Side-chain replacements in a minibinder against FliT

The target is the flagellar protein FliT from Litoreibacter ponti: MGSLLRVLKEIRWRLDRMDWERISEHCTDAQAIVATLQSSSSVEISEEGSKALAGMATQMAWLSKLSDKALHEDGPIDQVKVKNMLNRNTLKATALQVELKEKALNA

The starting design is a minibinder of 74 residues: VKKKKKKKKKRKKEYKKEIIAFAKKLLKIITKLLKIQDKIVQKQKNPKFVKKIVKIITDIIYALIDLIDELNKA

Folding the sequences together gives this model.
Amino acid sequence: MGSLLRVLKEIRWRLDRMDWERISEHCTDAQAIVATLQSSSSVEISEEGSKALAGMATQMAWLSKLSDKALHEDGPIDQVKVKNMLNRNTLKATALQVELKEKALNA
Amino acid sequence: VKKKKKKKKKRKKEYKKEIIAFAKKLLKIITKLLKIQDKIVQKQKNPKFVKKIVKIITDIIYALIDLIDELNKA
């Protein structure tokens, strides 16, 4: 969880600077971290948490593709839409972190 | 001797429960801030004003997220 939140923070910082190459790299890192979390058997994840992870994986793949397009075509990018998506994913990741902490405390 | 260790462990667990409860309240605040931001983006027509308010609200949201992240390390 800490690694995912750190990568999402890096993407947000890079978006303000329009650093599409670093955004694409960080999106790949985020997808790998999500895949590791989805395959982990050490902590039970709620159905809601599992849906959040799947949604994050899909949206990181979408942002990676969008970032690659921005590097090659210089097309218009809706930065407000991307920021809103990042804010919502970061909130979902943060909520999952709190859920996992609570479950570990109650075990 | 063992009674002291059990009492200390119980107090630490109660402290962590309070931290989790506070983190959940912060998540609710963040959710409300996101809703307010969406309404401002949707209804305001002055792009300079929208940009400024969105930046301030986003900075607040991430400060709260950073606080939750630090609380989870406690």

All structures and changes in binding described here are computational predictions, not measurements.

The first candidate carries Tyr62Ile in the binder's second helix, where the tyrosine rests against target Arg12 and hydrogen-bonds to target Asn87. Predicted affinity is essentially unchanged, and the starting design remains the incumbent, the best design so far. Isoleucine still meets Arg12 but gives up Asn87, which suggests that this hydrogen bond is dispensable or offset by small adjustments elsewhere.

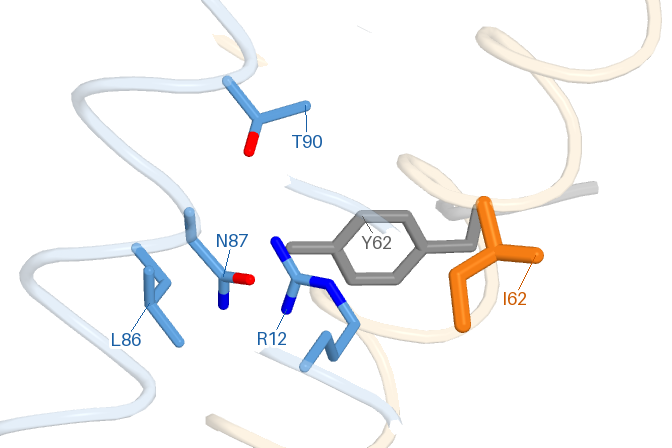
Binder Tyr62Ile, with the old side chain in gray, the new one in orange, and target Arg12, Leu86, Asn87 and Thr90 in blue. Dashes in these pictures mark polar contacts in a single prediction; the text follows the consensus of the predictions, so the two can differ.

Ile20Ser alters a first-helix residue that lies against target Lys101, Glu102 and Leu105. Predicted affinity falls sharply. The binder can no longer be placed reliably on FliT, probably because a small, polar serine cannot cover the leucine and the aliphatic stems of its charged neighbors.

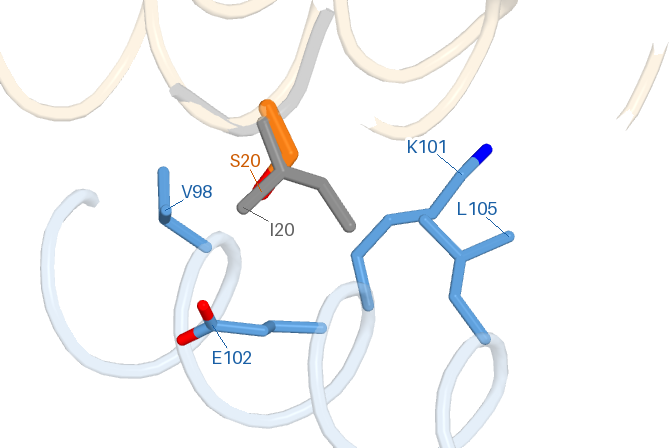
Binder Ile20Ser beside target Val98, Lys101, Glu102 and Leu105.

Ile20Thr + Leu27Ile + Ile30Arg changes the same position along with Leu27, which touches target Thr94, Ala95 and Val98, and Ile30, which touches target Leu91. The combination is computed to be strongly unfavorable. No dependable binding geometry emerges; polar and charged groups in a nonpolar stripe are a plausible cause, although the individual effects cannot be separated.

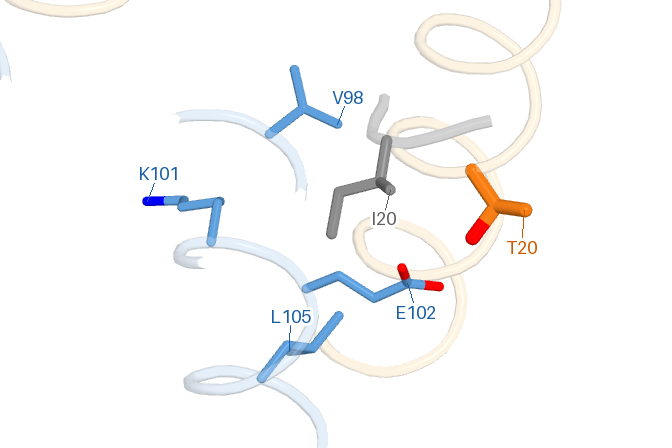
Binder Ile20Thr, superimposed on the incumbent's pose, with target Val98, Lys101, Glu102 and Leu105.

In Ile20Tyr + Ala23Trp + Lys24Arg + Leu27Gly, positions 20 and 27 change together with Ala23, which sits against target Val98, and Lys24, which forms a salt bridge with target Glu102. Predicted affinity drops far below the incumbent's. The modelled complex is too uncertain to assign contacts. The aromatic rings may crowd the target, while glycine removes a packing side chain and tends to destabilize helices.

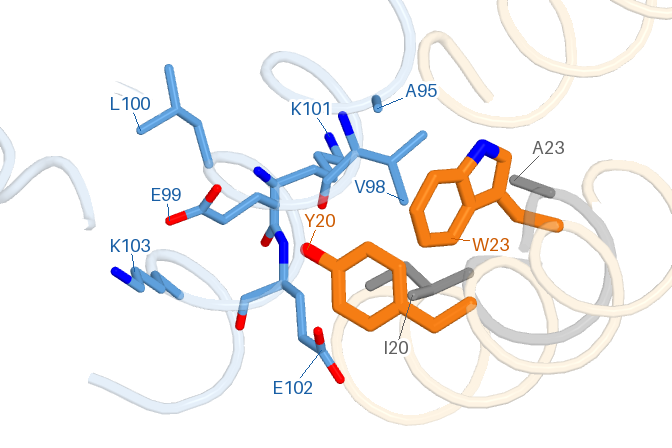
Binder Ile20Tyr + Ala23Trp, superimposed on the incumbent's pose, with target Ala95 and Val98 through Lys103.

Leu27His + Thr31Leu + Tyr62Asp + Ile68Tyr spans both binder helices. Leu27 and Tyr62 have the partners already described, while Thr31 grazes target Leu91 and Ile68 contacts target Thr94. Predicted affinity falls. The binder shifts on FliT, where His27 hydrogen-bonds to the backbone of Leu91, Leu31 meets the same leucine, Asp62 pairs with Arg12, and Tyr68 reaches Leu5, Thr94, Gln97 and Val98. These gains apparently fail to repay the rearrangement, which separates binder Ala23 and Asn72 from target Val98 and Gln97, respectively.

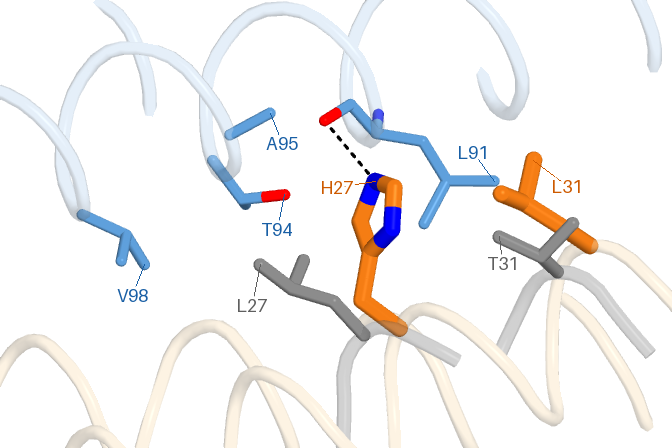
Binder Leu27His + Thr31Leu with target Leu91, Thr94, Ala95 and Val98.

Lys24His replaces only the binder lysine that pairs with target Glu102. The change is computed to be neutral and is not retained. Histidine hydrogen-bonds to the same glutamate and leans on target Val98, which may compensate for the missing salt bridge.

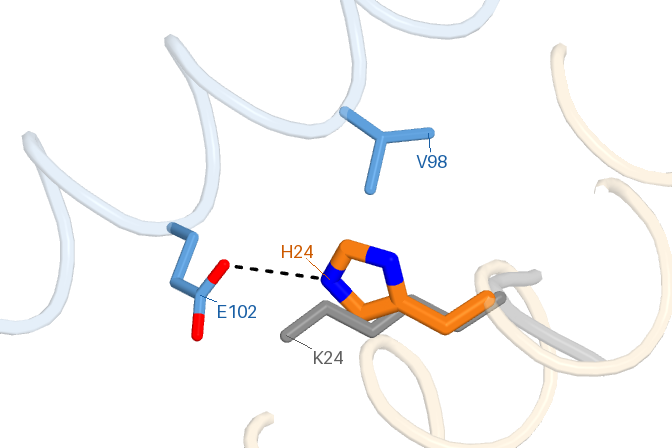
Binder Lys24His beside target Val98 and Glu102.

Lys35Asp reverses the charge of a first-helix residue that has no persistent contact with FliT. Predicted affinity rises, and this candidate becomes the incumbent. Asp35 forms a salt bridge with target Arg88, already a partner of binder Asp38, and binder Leu34 now settles against target Asn87 and Arg88. The likely reason is that an attracting charge has replaced a repelling one near the arginine.

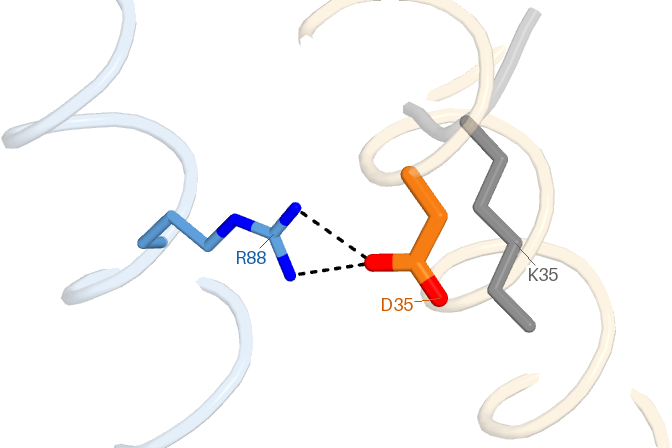
Binder Lys35Asp beside target Arg88.

The next candidate is Lys17Met + Leu27Tyr + Gln37Glu + Val41Phe. On the target, Lys17 contacts Leu105, Leu27 covers the patch around Ala95, Gln37 skims Asn84 and Asn87, and Val41 meets Val80. The set is computed to be unfavorable. Met17 keeps its partner, Glu37 remains marginal and Phe41 adds target Asn84, but Tyr27 lies on target Leu91 and Ala95, away from Thr94 and Val98. A poor fit of this ring is one possible explanation.

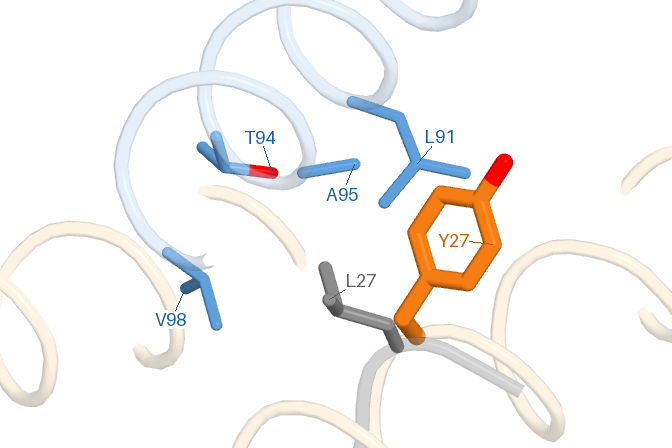
Binder Leu27Tyr with target Leu91, Thr94, Ala95 and Val98.

Ile20Val shortens a side chain that, in the present incumbent, touches target Lys101 and Glu102. Predicted affinity holds steady, and isoleucine stays. Valine keeps only the Glu102 contact, yet the contrast with serine suggests that a branched, nonpolar group is sufficient here.

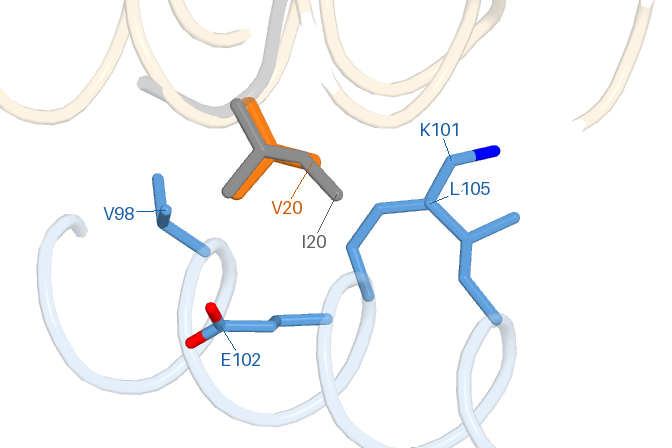
Binder Ile20Val beside target Val98, Lys101, Glu102 and Leu105.

Ile20Val + Asp35Pro + Asp69Ser repeats that replacement while changing Asp35, the partner of target Arg88, and Asp69, which brushes target Gln97. Predicted affinity declines. Neither Pro35 nor Ser69 keeps a lasting contact with FliT. Since Val20 alone is tolerated, suspicion falls on the lost salt bridge and on proline's tendency to distort a helix, though Ser69 may contribute.

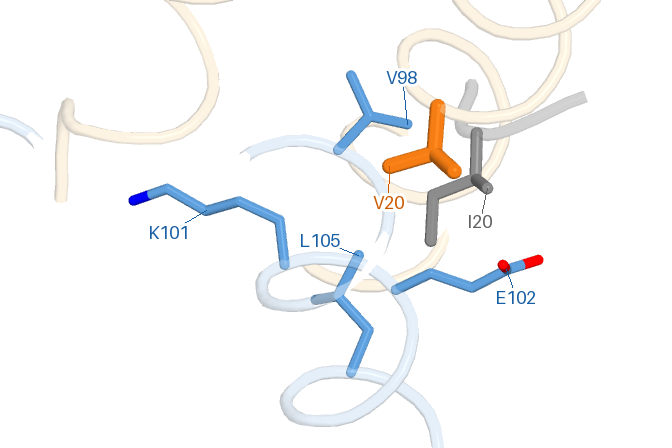
Binder Ile20Val in this combination, with target Val98, Lys101, Glu102 and Leu105.

Val41Ile + Ile65Val + Asp69Glu + Asn72Met mostly concerns the second helix. Val41 touches target Val80, Ile65 rests on target Thr90, and Asp69 lies at the edge of target Gln97; Asn72 hydrogen-bonds to that glutamine and has a backbone hydrogen bond with target Lys101. The combination is computed to be favorable, and all four replacements pass into the incumbent.

Ile41 now also reaches target Asn84, and Val65 preserves the Thr90 contact. Glu69 lies against target Leu5 and forms a salt bridge with target Lys9, as does binder Asp66. Met72 keeps the backbone bond and extends across target Gln97, Val98 and Lys101, while binder Tyr62 trades target Asn87 for Lys9. Longer reach and better charge pairing probably account for the gain, but no single replacement can be credited.

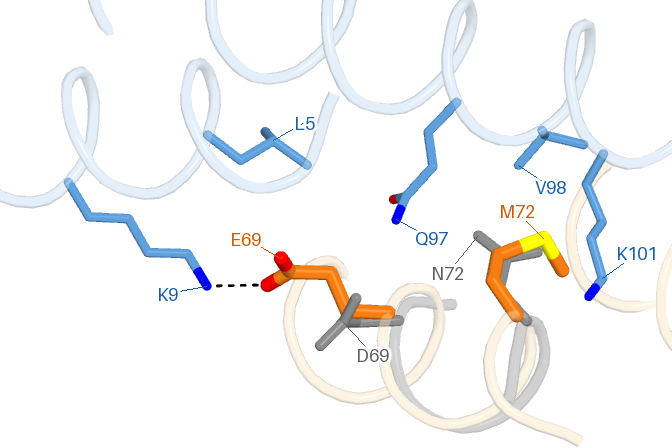
Binder Asp69Glu + Asn72Met with target Leu5, Lys9, Gln97, Val98 and Lys101.

Lys16Gln removes the charge from a binder residue lying against target Leu105. Predicted affinity scarcely moves, so the incumbent stands. Glutamine makes the same contact, which presumably depends on the methylene groups common to both side chains.

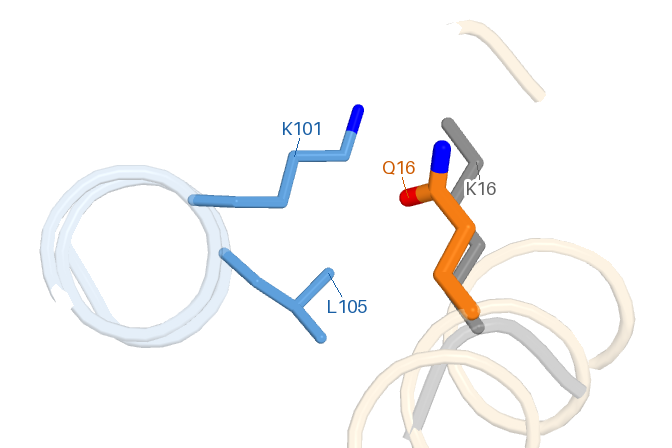
Binder Lys16Gln beside target Lys101 and Leu105.

Leu34Ile changes the branching of a residue that contacts target Asn87, Arg88 and Leu91 and has a backbone hydrogen bond with Arg88. The computed effect is neutral, and leucine is kept. Isoleucine covers the same residues without the hydrogen bond, so the site appears to accept either shape.

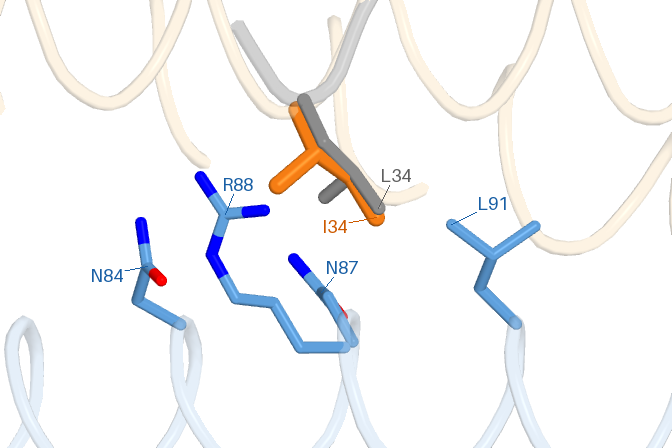
Binder Leu34Ile with target Asn84, Asn87, Arg88 and Leu91.

Leu33Met alters the adjacent binder position, which has no regular partner on FliT. Predicted affinity stays level, leaving the incumbent in place. Methionine does not engage the target either, consistent with a position outside the interface.

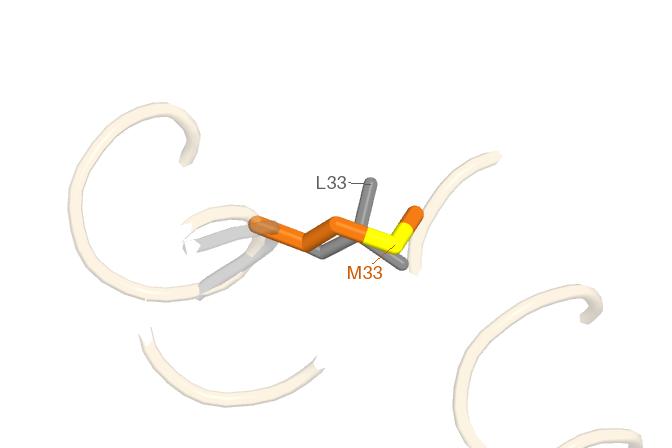
Binder Leu33Met, with no target residue near enough to be drawn.

Ile20Val + Thr31Ala + Asp38Glu + Asp59Val follows. Ile20 here contacts target Lys101, Glu102 and Leu105, Thr31 grazes target Arg88 and Leu91, Asp38 bonds to target Asn84 and Arg88, and Asp59 has no stable partner. The set is computed to make little difference and is not adopted. Val20 retains only Glu102, Glu38 keeps the Arg88 salt bridge but loses the Asn84 hydrogen bond, and Ala31 and Val59 stay peripheral. New contacts, such as binder Ile61 with target Asn87, may balance the losses.

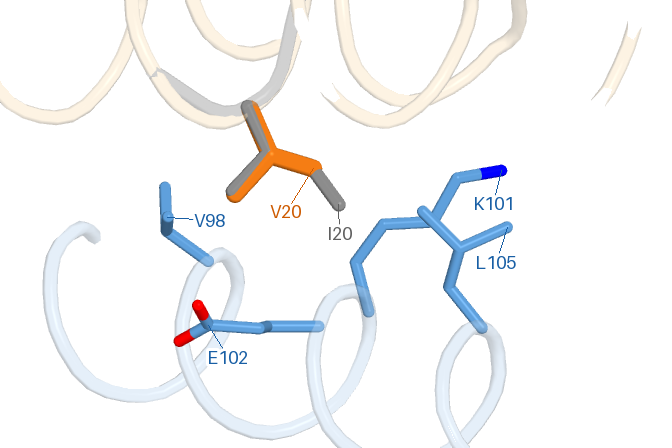
Binder Ile20Val in this candidate, with target Val98, Lys101, Glu102 and Leu105.

Lys8Pro + Leu34Ile + Asp38Glu joins a replacement at Lys8, which does not engage FliT, to changes in the leucine and aspartate that both contact target Arg88. Predicted affinity rises, and the candidate becomes the incumbent. Pro8 stays clear of the target, Ile34 covers the same residues as leucine, and Glu38 rests on target Asn84 while pairing with Arg88. Binder Leu27, Val54 and Thr58 gain contacts with target Leu91, Val80 and Lys83, respectively. Leu34Ile is neutral alone and Asp38Glu has appeared in a neutral set, so a subtle joint repositioning is possible, but the contacts do not identify the cause.

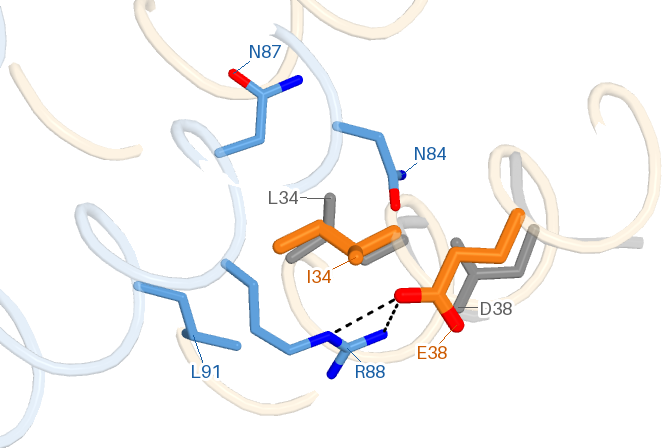
Binder Leu34Ile + Asp38Glu with target Asn84, Asn87, Arg88 and Leu91.

This candidate is the best overall, with a confidently modelled interface and a predicted affinity far above that of the starting design. It carries Lys8Pro + Leu34Ile + Lys35Asp + Asp38Glu + Val41Ile + Ile65Val + Asp69Glu + Asn72Met.

Its sequence is: VKKKKKKPKKRKKEYKKEIIAFAKKLLKIITKLIDIQEKIIQKQKNPKFVKKIVKIITDIIYALVDLIEELMKA

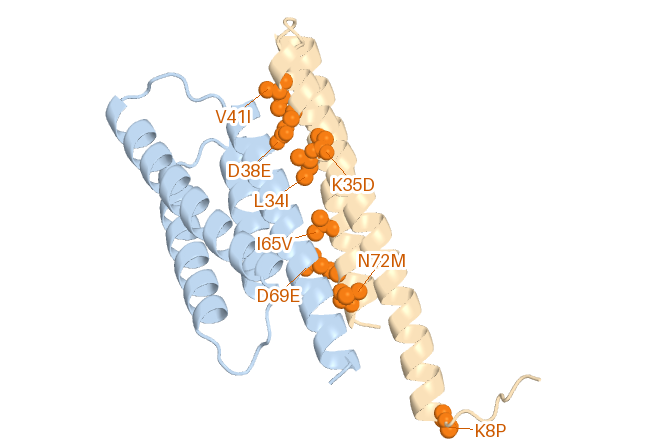
The final complex, with the target in pale blue, the binder in pale orange, and side chains that differ from the start as orange spheres.

The predictions favor a binder that lays a nonpolar stripe along the helical surface of FliT from Val80 to Leu105. Binder Ile20, Ala23, Leu27, Ile30, Ile34 and Ile41 supply it from the first helix, supported by Val65, Ile68 and Met72 from the second. Aliphatic side chains suit this stripe, with isoleucine or valine accepted at position 20 and leucine or isoleucine at 34. Around it, the favored designs place acidic residues opposite basic ones: binder positions 35 and 38 face target Arg88, and 66 and 69 face target Lys9. Only for Asp35 is the predicted benefit shown in isolation. Binder positions 16, 24, 33 and 62 tolerate the single replacements tried.

The clearest thing to avoid is a small polar residue at binder position 20. With less certainty, because the evidence comes from combinations, the predictions also disfavor bulky rings or charge in the middle of the first-helix stripe, proline in place of Asp35, and replacement of Leu27. Additional contacts do not by themselves raise predicted affinity; they appear to help when the central packing remains intact.